Biochemist: The target is a STAS/SEC14 domain-containing protein from Gillisia: MIEKITEFYRMEFYDSYVIIEANANIVVNSAIAEKTIQTILDQFNGKKFVLISNRTSNYTLKLDAYSPGILKKVKGIAIVSKNEEVRKNAILEQEKFDSSFAFFENLDDAKHWAENFFVSY

The starting nanobody is: QVQLQESGGGLVQPGSSLRLSCAASGFRISKYNMHWVRQAPGKGPEWVSSISAFTDKTNYATSVKGRFSISRDNPSKTLYLQMNSLRPEDSAVYYCAADFYFGPPPKLDLFVYRGQGTQVTVSS

Co-folded model of the target and the binder:
């Protein structure tokens, strides 16, 4: 596990997934999202991955944060929250993302999902 | 704008078959887990079957496994439940529902969308 902390996010990198936590009181728009995803792409260096967004802080996510060009490299997104307003907003986010999109109420379930996402039998 | 509408219910004899349809509008059903849930008079809702988002993996309640088959047609935005060998205890209002919750087991209170229901009555 590799940790990176930026102005906007704390990130935990694993072999095939990353957990991100946005800092409190920020507004995540397309520019911030693109910078964040580019940092993640650089860390994975062409390897496939999924993204877990652990929504533990109060922040605002604008739907323009879902840029189709940069997000096409993300094979799946999971949202983790027990907050009903976060879940309602995730409905709108899910419609903006063309690949696997999942909701969980606890981080351990999301980590299990991510750990099994690319497993072949 | 989002709508789920069930059809195909009716009154049938035990051992009969019925095929329920659920027509969706306002969203892409391939991106959601789709469910059938039933509720008999005086009882709580009972999850019946699911088909998973993207993968189309199917799951069934033990009470219907081997008799019911869930499927969907993503281009026509239609979910189906083929019900064979119907029994009186299958009598209920059948609802379709959608979510993107992937935790085990399904949580009925987390459905994003839910239909109005169609009545199935199995009686001699």
């Amino acid at each position: 596990m590799i940790e990176k902390i930026t102005e906007f996010y704390r990130m935990e990198f694993y072999d095939s997934y990353v957990i991100i936590e946005a800092n409190a009181n920020i507004v995540v728009n397309s520019a911030i999202a693109e910078k964040t995803i580019q940092t993640i792409l650089d860390q994975f260096n062409g390897k496939k991955f999924v993204l877990i967004s652990n929504r533990t802080s109060n922040y605002t996510l604008k739907l323009d944060a879902y840029s189709p060009g940069i997000l096409k490299k993300v094979k799946g997104i999971a949202i983790v929250s027990k907050n009903e307003e976060v879940r309602k907003n995730a409905i709108l986010e899910q419609e903006k993302f063309d690949s696997s999109f999942a909701f969980f109420e606890n981080l351990d379930d999301a980590k299990h999902w991510a750990e099994n996402f690319f497993v072949s039998y | 704008q989002v709508q789920l509408q069930e059809s195909g219910g009716g009154l049938v004899q035990p051992g009969s078959s019925l095929r329920l349809s659920c027509a969706a509008s306002g969203f892409r059903i391939s991106k959601y887990n789709m469910h059938w849930v039933r509720q008999a008079p005086g009882k709580g809702p009972e999850w019946v079957s699911s088909i998973s988002a993207f993968t189309d993996k199917t799951n069934y309640a033990t009470s219907v496994k081997g008799r019911f088959s869930i499927s969907r047609d993503n281009p026509s935005k239609t979910l189906y439940l083929q019900m064979n060998s119907l029994r009186p205890e299958d009598s209920a209002v059948y609802y379709c529902a959608a979510d993107f919750y992937f935790g085990p087991p399904p949580k009925l209170d987390l459905f994003v969308y839910r239909g109005q229901g169609t009545q199935v009555t199995v009686s001699s």

Structural biologist: All structures and outcomes here are computed predictions, with no binding measured.

Biochemist: Numbering each chain sequentially, the first trial is Y32->S in the binder's CDR1. The tyrosine rests on target Q94 and hydrogen-bonds to Q94 and E95. Is the mutation affinity-enhancing, affinity-reducing or neutral?

Structural biologist: Strongly affinity-reducing, by prediction. No reliable pose emerges, perhaps because serine is too short to cover Q94.

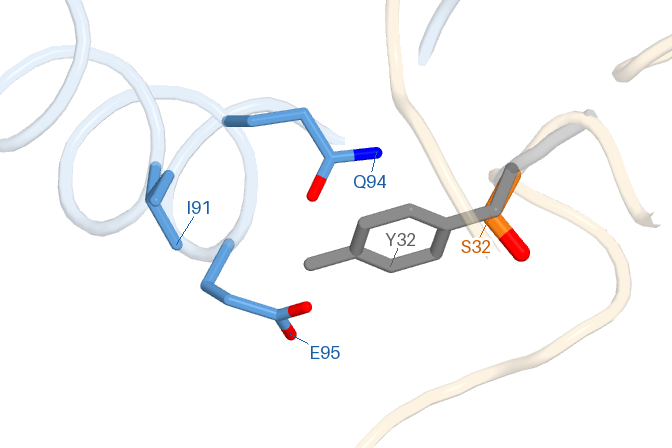
Y32->S on the baseline pose near target Q94 and E95, with the old side chain gray, the new orange and target residues blue. Dashes in these pictures mark polar contacts in a single prediction; the text counts only contacts that most of the models share.

Biochemist: In CDR3, F102 packs against target A102 and F104 and pairs backbones with target F103, while binder G103 grazes target F103, F104 and D109. Is F102->Y/G103->A worth it?

Structural biologist: Probably not; binding is predicted to fall. The placement is uncertain, and either the added hydroxyl or the added methyl could be responsible.

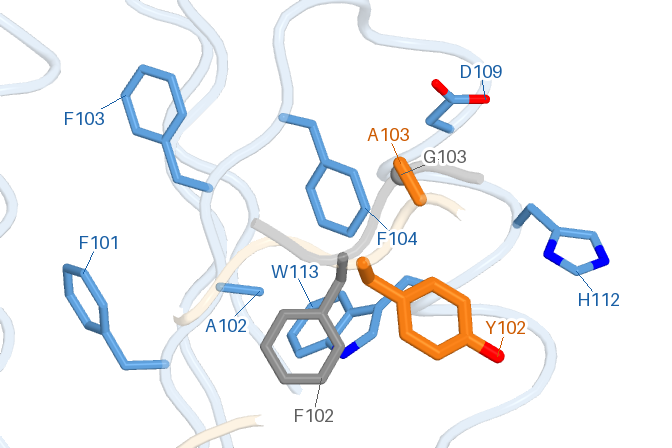
F102->Y/G103->A beside target A102, F103, F104 and D109.

Biochemist: CDR3's F100 contacts target A90, I91, Q94, F101 and F103. Does F100->I strengthen or weaken the complex?

Structural biologist: Neither, as modelled, so F100 stays. Isoleucine keeps those contacts and the backbone hydrogen bond to target F103, suggesting this hydrophobic patch needs no ring.

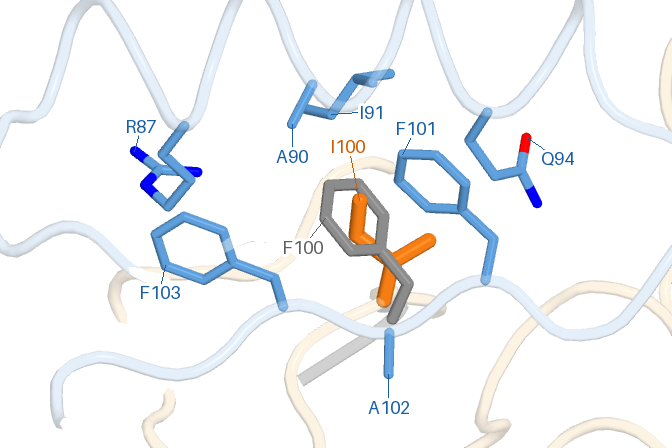
F100->I among target A90, I91, Q94 and F103.

Biochemist: Back at the tyrosine facing target Q94 and E95, rate Y32->H: helps, hurts or neutral?

Structural biologist: It hurts predicted binding badly, leaving no dependable pose. Apparently a smaller polar ring cannot replace tyrosine either.

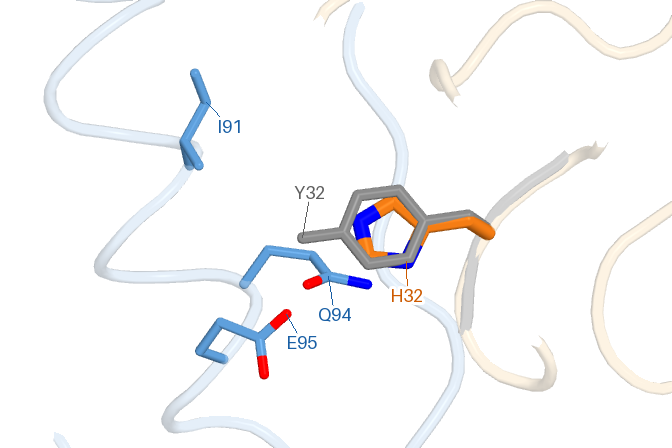
Y32->H on the baseline pose, near target Q94 and E95.

Biochemist: CDR3's Y101 lies against target F103 and F104. Does Y101->V loosen or tighten the grip?

Structural biologist: It is expected to loosen it. The new contacts are unresolved, but short, branched valine may fit those rings less well than tyrosine.

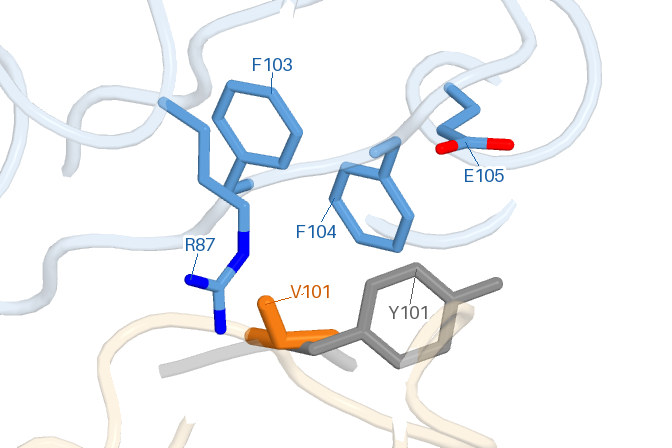
Y101->V beside target F103 and F104.

Biochemist: How would you classify F102->N, replacing the binder's ring over target A102 and F104?

Structural biologist: As reducing predicted affinity. There is no convincing pose; polar asparagine probably suits that nonpolar surface poorly.

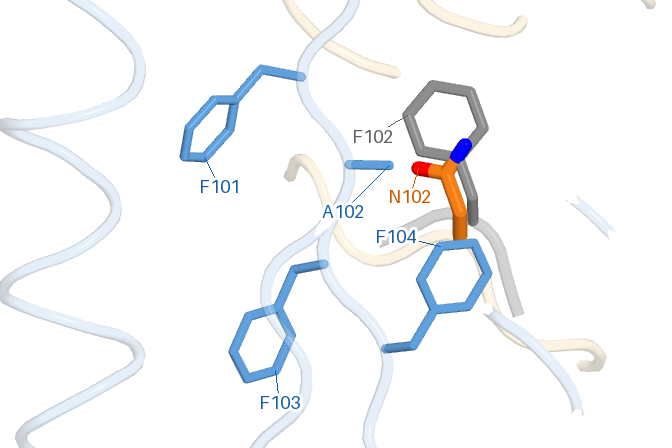
F102->N beside target A102 and F104.

Biochemist: CDR1's R28 forms a salt bridge with target D98. Is R28->D worthwhile?

Structural biologist: Probably not; computed binding falls sharply. The binder finds no settled position, plausibly because repulsion between acids replaces the attraction.

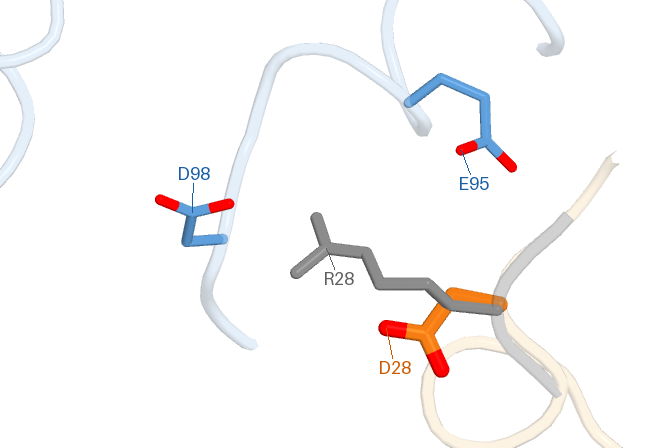
R28->D on the baseline pose, near target E95 and D98.

Biochemist: Y101->F removes the hydroxyl from the ring touching target F103 and F104. Stronger complex or weaker?

Structural biologist: Much weaker in the prediction, with no trustworthy pose. The hydroxyl seems important, though the contacts don't explain why, or why phenylalanine costs more than valine.

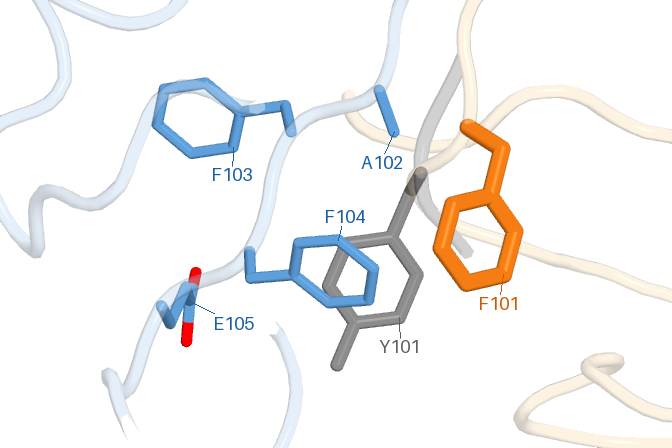
Y101->F beside target F103, F104 and E105.

Biochemist: CDR3's F111 has no consistent target contact. How does F111->I rate?

Structural biologist: Neutral for predicted binding, so F111 stays. Isoleucine makes no lasting contact either, and appears to be an adequate hydrophobic substitute.

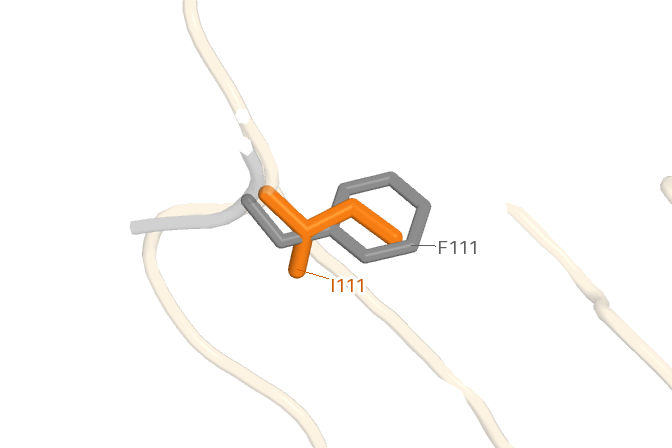
F111->I, with no target residue close enough to draw.

Biochemist: Binder G103 brushes target F103, F104 and D109, and its neighbor P104 just reaches D109. What does G103->A/P104->L do to the grip?

Structural biologist: It greatly weakens the modelled grip, and the pose becomes uncertain. Glycine and proline may shape this loop, but their effects can't be separated.

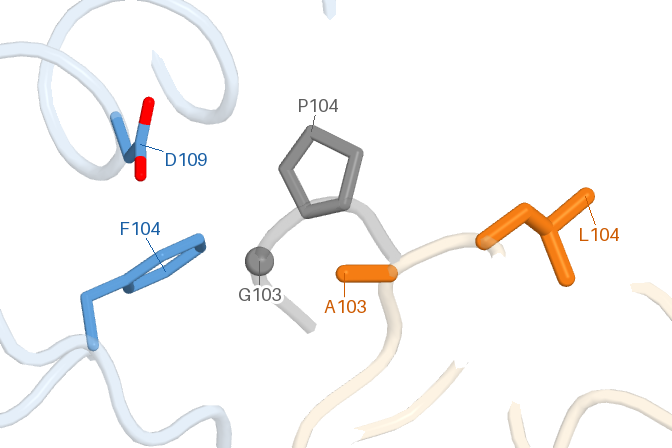
G103->A/P104->L on the baseline pose, near target F104 and D109.

Biochemist: Classify F111->Q, back at the binder position without steady target contact.

Structural biologist: Predicted to be affinity-reducing, with no clear placement. Contacts don't explain it, but since isoleucine is tolerated, a hydrophobic residue here may support CDR3.

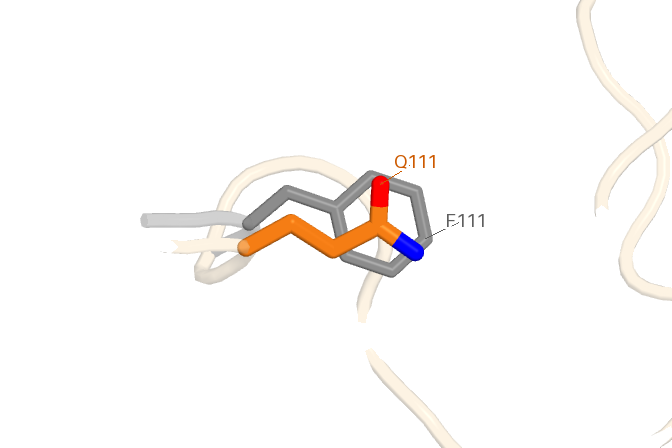
F111->Q, with no target residue in view.

Biochemist: CDR2's F54 sits against target S99 and S100. Is F54->T worth making?

Structural biologist: Probably not; a large loss of binding is predicted. No firm pose results, and threonine likely lacks the ring's reach and breadth.

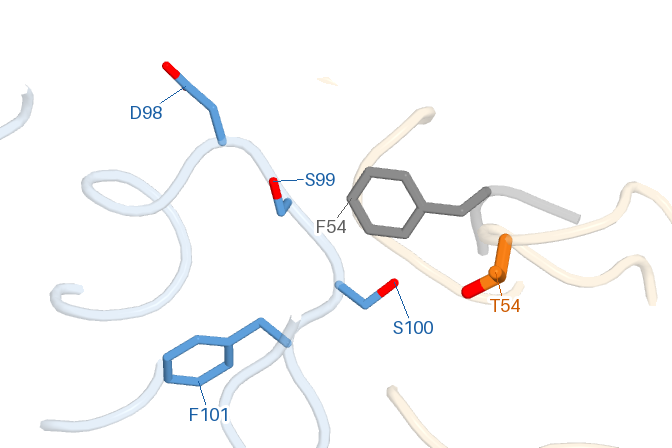
F54->T on the baseline pose, near target S99 and S100.

Biochemist: CDR3's K107 makes a salt bridge with target E105. Does K107->R strengthen or weaken the complex?

Structural biologist: It strengthens the predicted complex and joins the baseline. The bridge persists, and arginine's broad guanidinium group may meet the carboxylate more favorably.

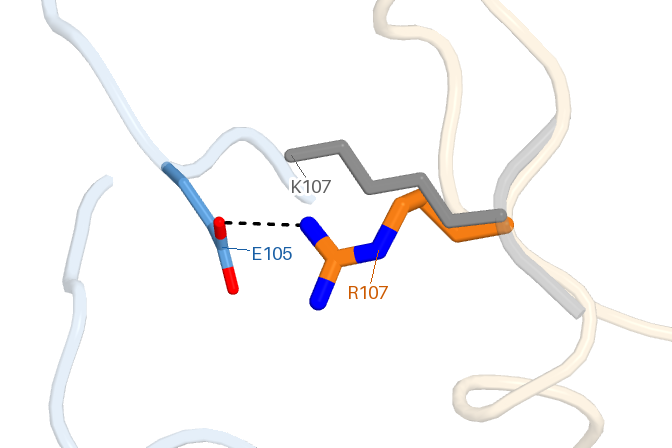
K107->R beside target E105.

Biochemist: In this baseline, binder F54 touches target S99 and S100, and binder F100 touches target A90, I91, F101 and F103. Rate F54->Y/F100->I.

Structural biologist: It helps predicted binding greatly, and both mutations carry forward. Y54 keeps the serine contacts, reaches target F101 and hydrogen-bonds to its backbone. I100 trades target F101 for Q94 and keeps the backbone pairing, while binder Y32 loses its hydrogen bond to Q94. Since F100->I alone is neutral on the earlier baseline, the new hydroxyl is the likelier cause, though the mutations may cooperate.

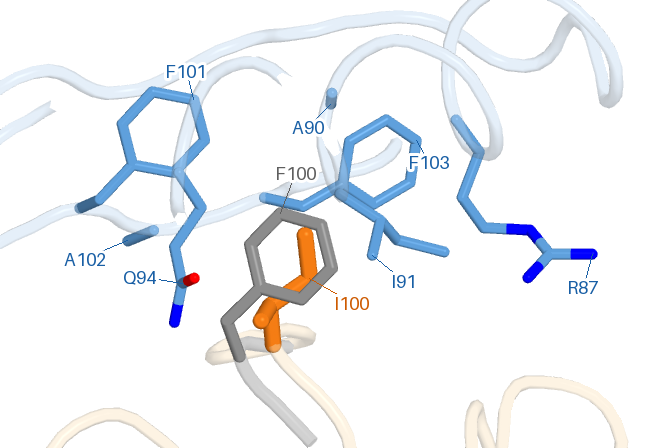
F100->I among target A90, I91, Q94, F101 and F103.

Biochemist: In CDR3, F102 covers target A102 and F104, and V112 meets target I91. Does F102->V/V112->M loosen or tighten the grip?

Structural biologist: It loosens the computed grip severely, leaving no credible pose. Valine may cover too little, or methionine may crowd I91; this trial can't distinguish them.

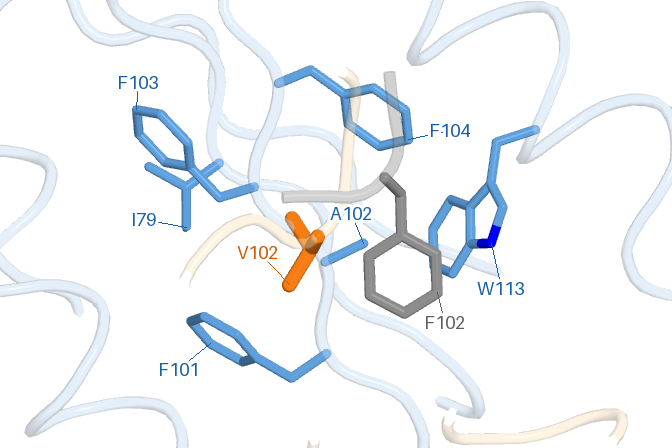
F102->V on the baseline pose, near target A102 and F104.

Biochemist: CDR1's I29 makes no sustained target contact. How do you classify I29->F?

Structural biologist: Affinity-enhancing in the prediction, so it enters the baseline. F29 has no steady contact either, but binder R28 and K31 gain hydrogen bonds to the backbones of target E95 and S99, respectively. Meanwhile K31 loses its bond to the Q94 backbone, Y32 its bond to E95, and Y54 its contact with S99. The larger side chain may reposition CDR1 from within.

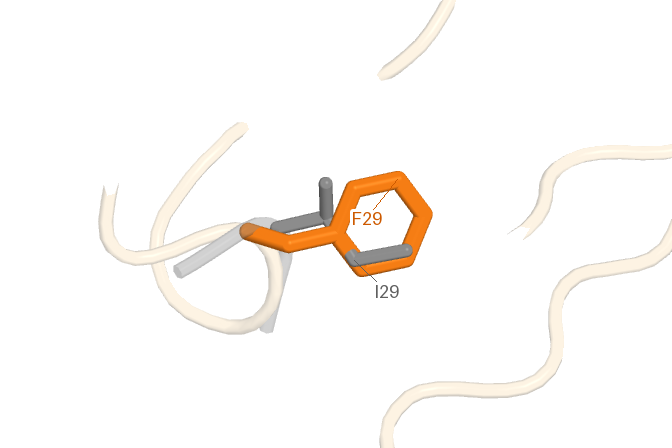
I29->F, with no target residue near enough to show.

Biochemist: Which design is best overall?

Structural biologist: The one carrying I29->F/F54->Y/F100->I/K107->R, predicted to bind far better than the start, with a confidently modelled interface: QVQLQESGGGLVQPGSSLRLSCAASGFRFSKYNMHWVRQAPGKGPEWVSSISAYTDKTNYATSVKGRFSISRDNPSKTLYLQMNSLRPEDSAVYYCAADIYFGPPPRLDLFVYRGQGTQVTVSS

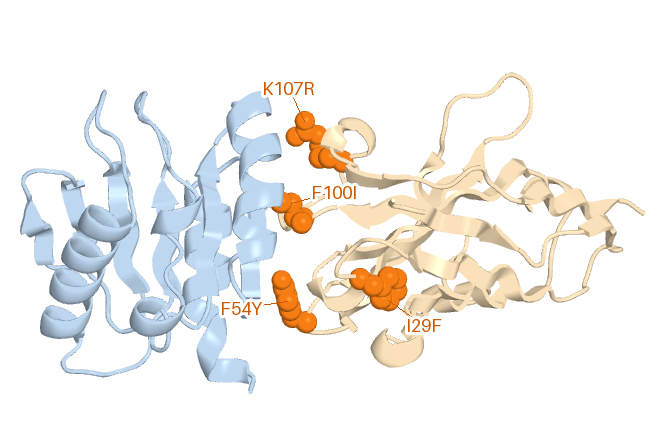
The whole final complex, with the target pale blue, the binder pale orange and side chains that differ from the start as orange spheres.

Biochemist: What does this target want from a binder?

Structural biologist: The predictions favor a CDR3 that pairs backbones with target F103 through binder positions 100 and 102 and covers the surrounding hydrophobic surface. That means isoleucine or phenylalanine at 100, tyrosine at 101 and phenylalanine at 102. Around this core, they favor binder Y32 against target Q94, Y54 reaching the target F101 backbone, and arginines at 28 and 107 facing target D98 and E105. Away from the contacts, they prefer phenylalanine at binder position 29 and a hydrophobic residue at 111.

They disfavor an acid at binder position 28, smaller replacements for the rings at 32, 54, 101 and 102, and loss of the Y101 hydroxyl. Changing binder G103, P104 or V112 also looks risky, though that evidence comes only from paired mutations.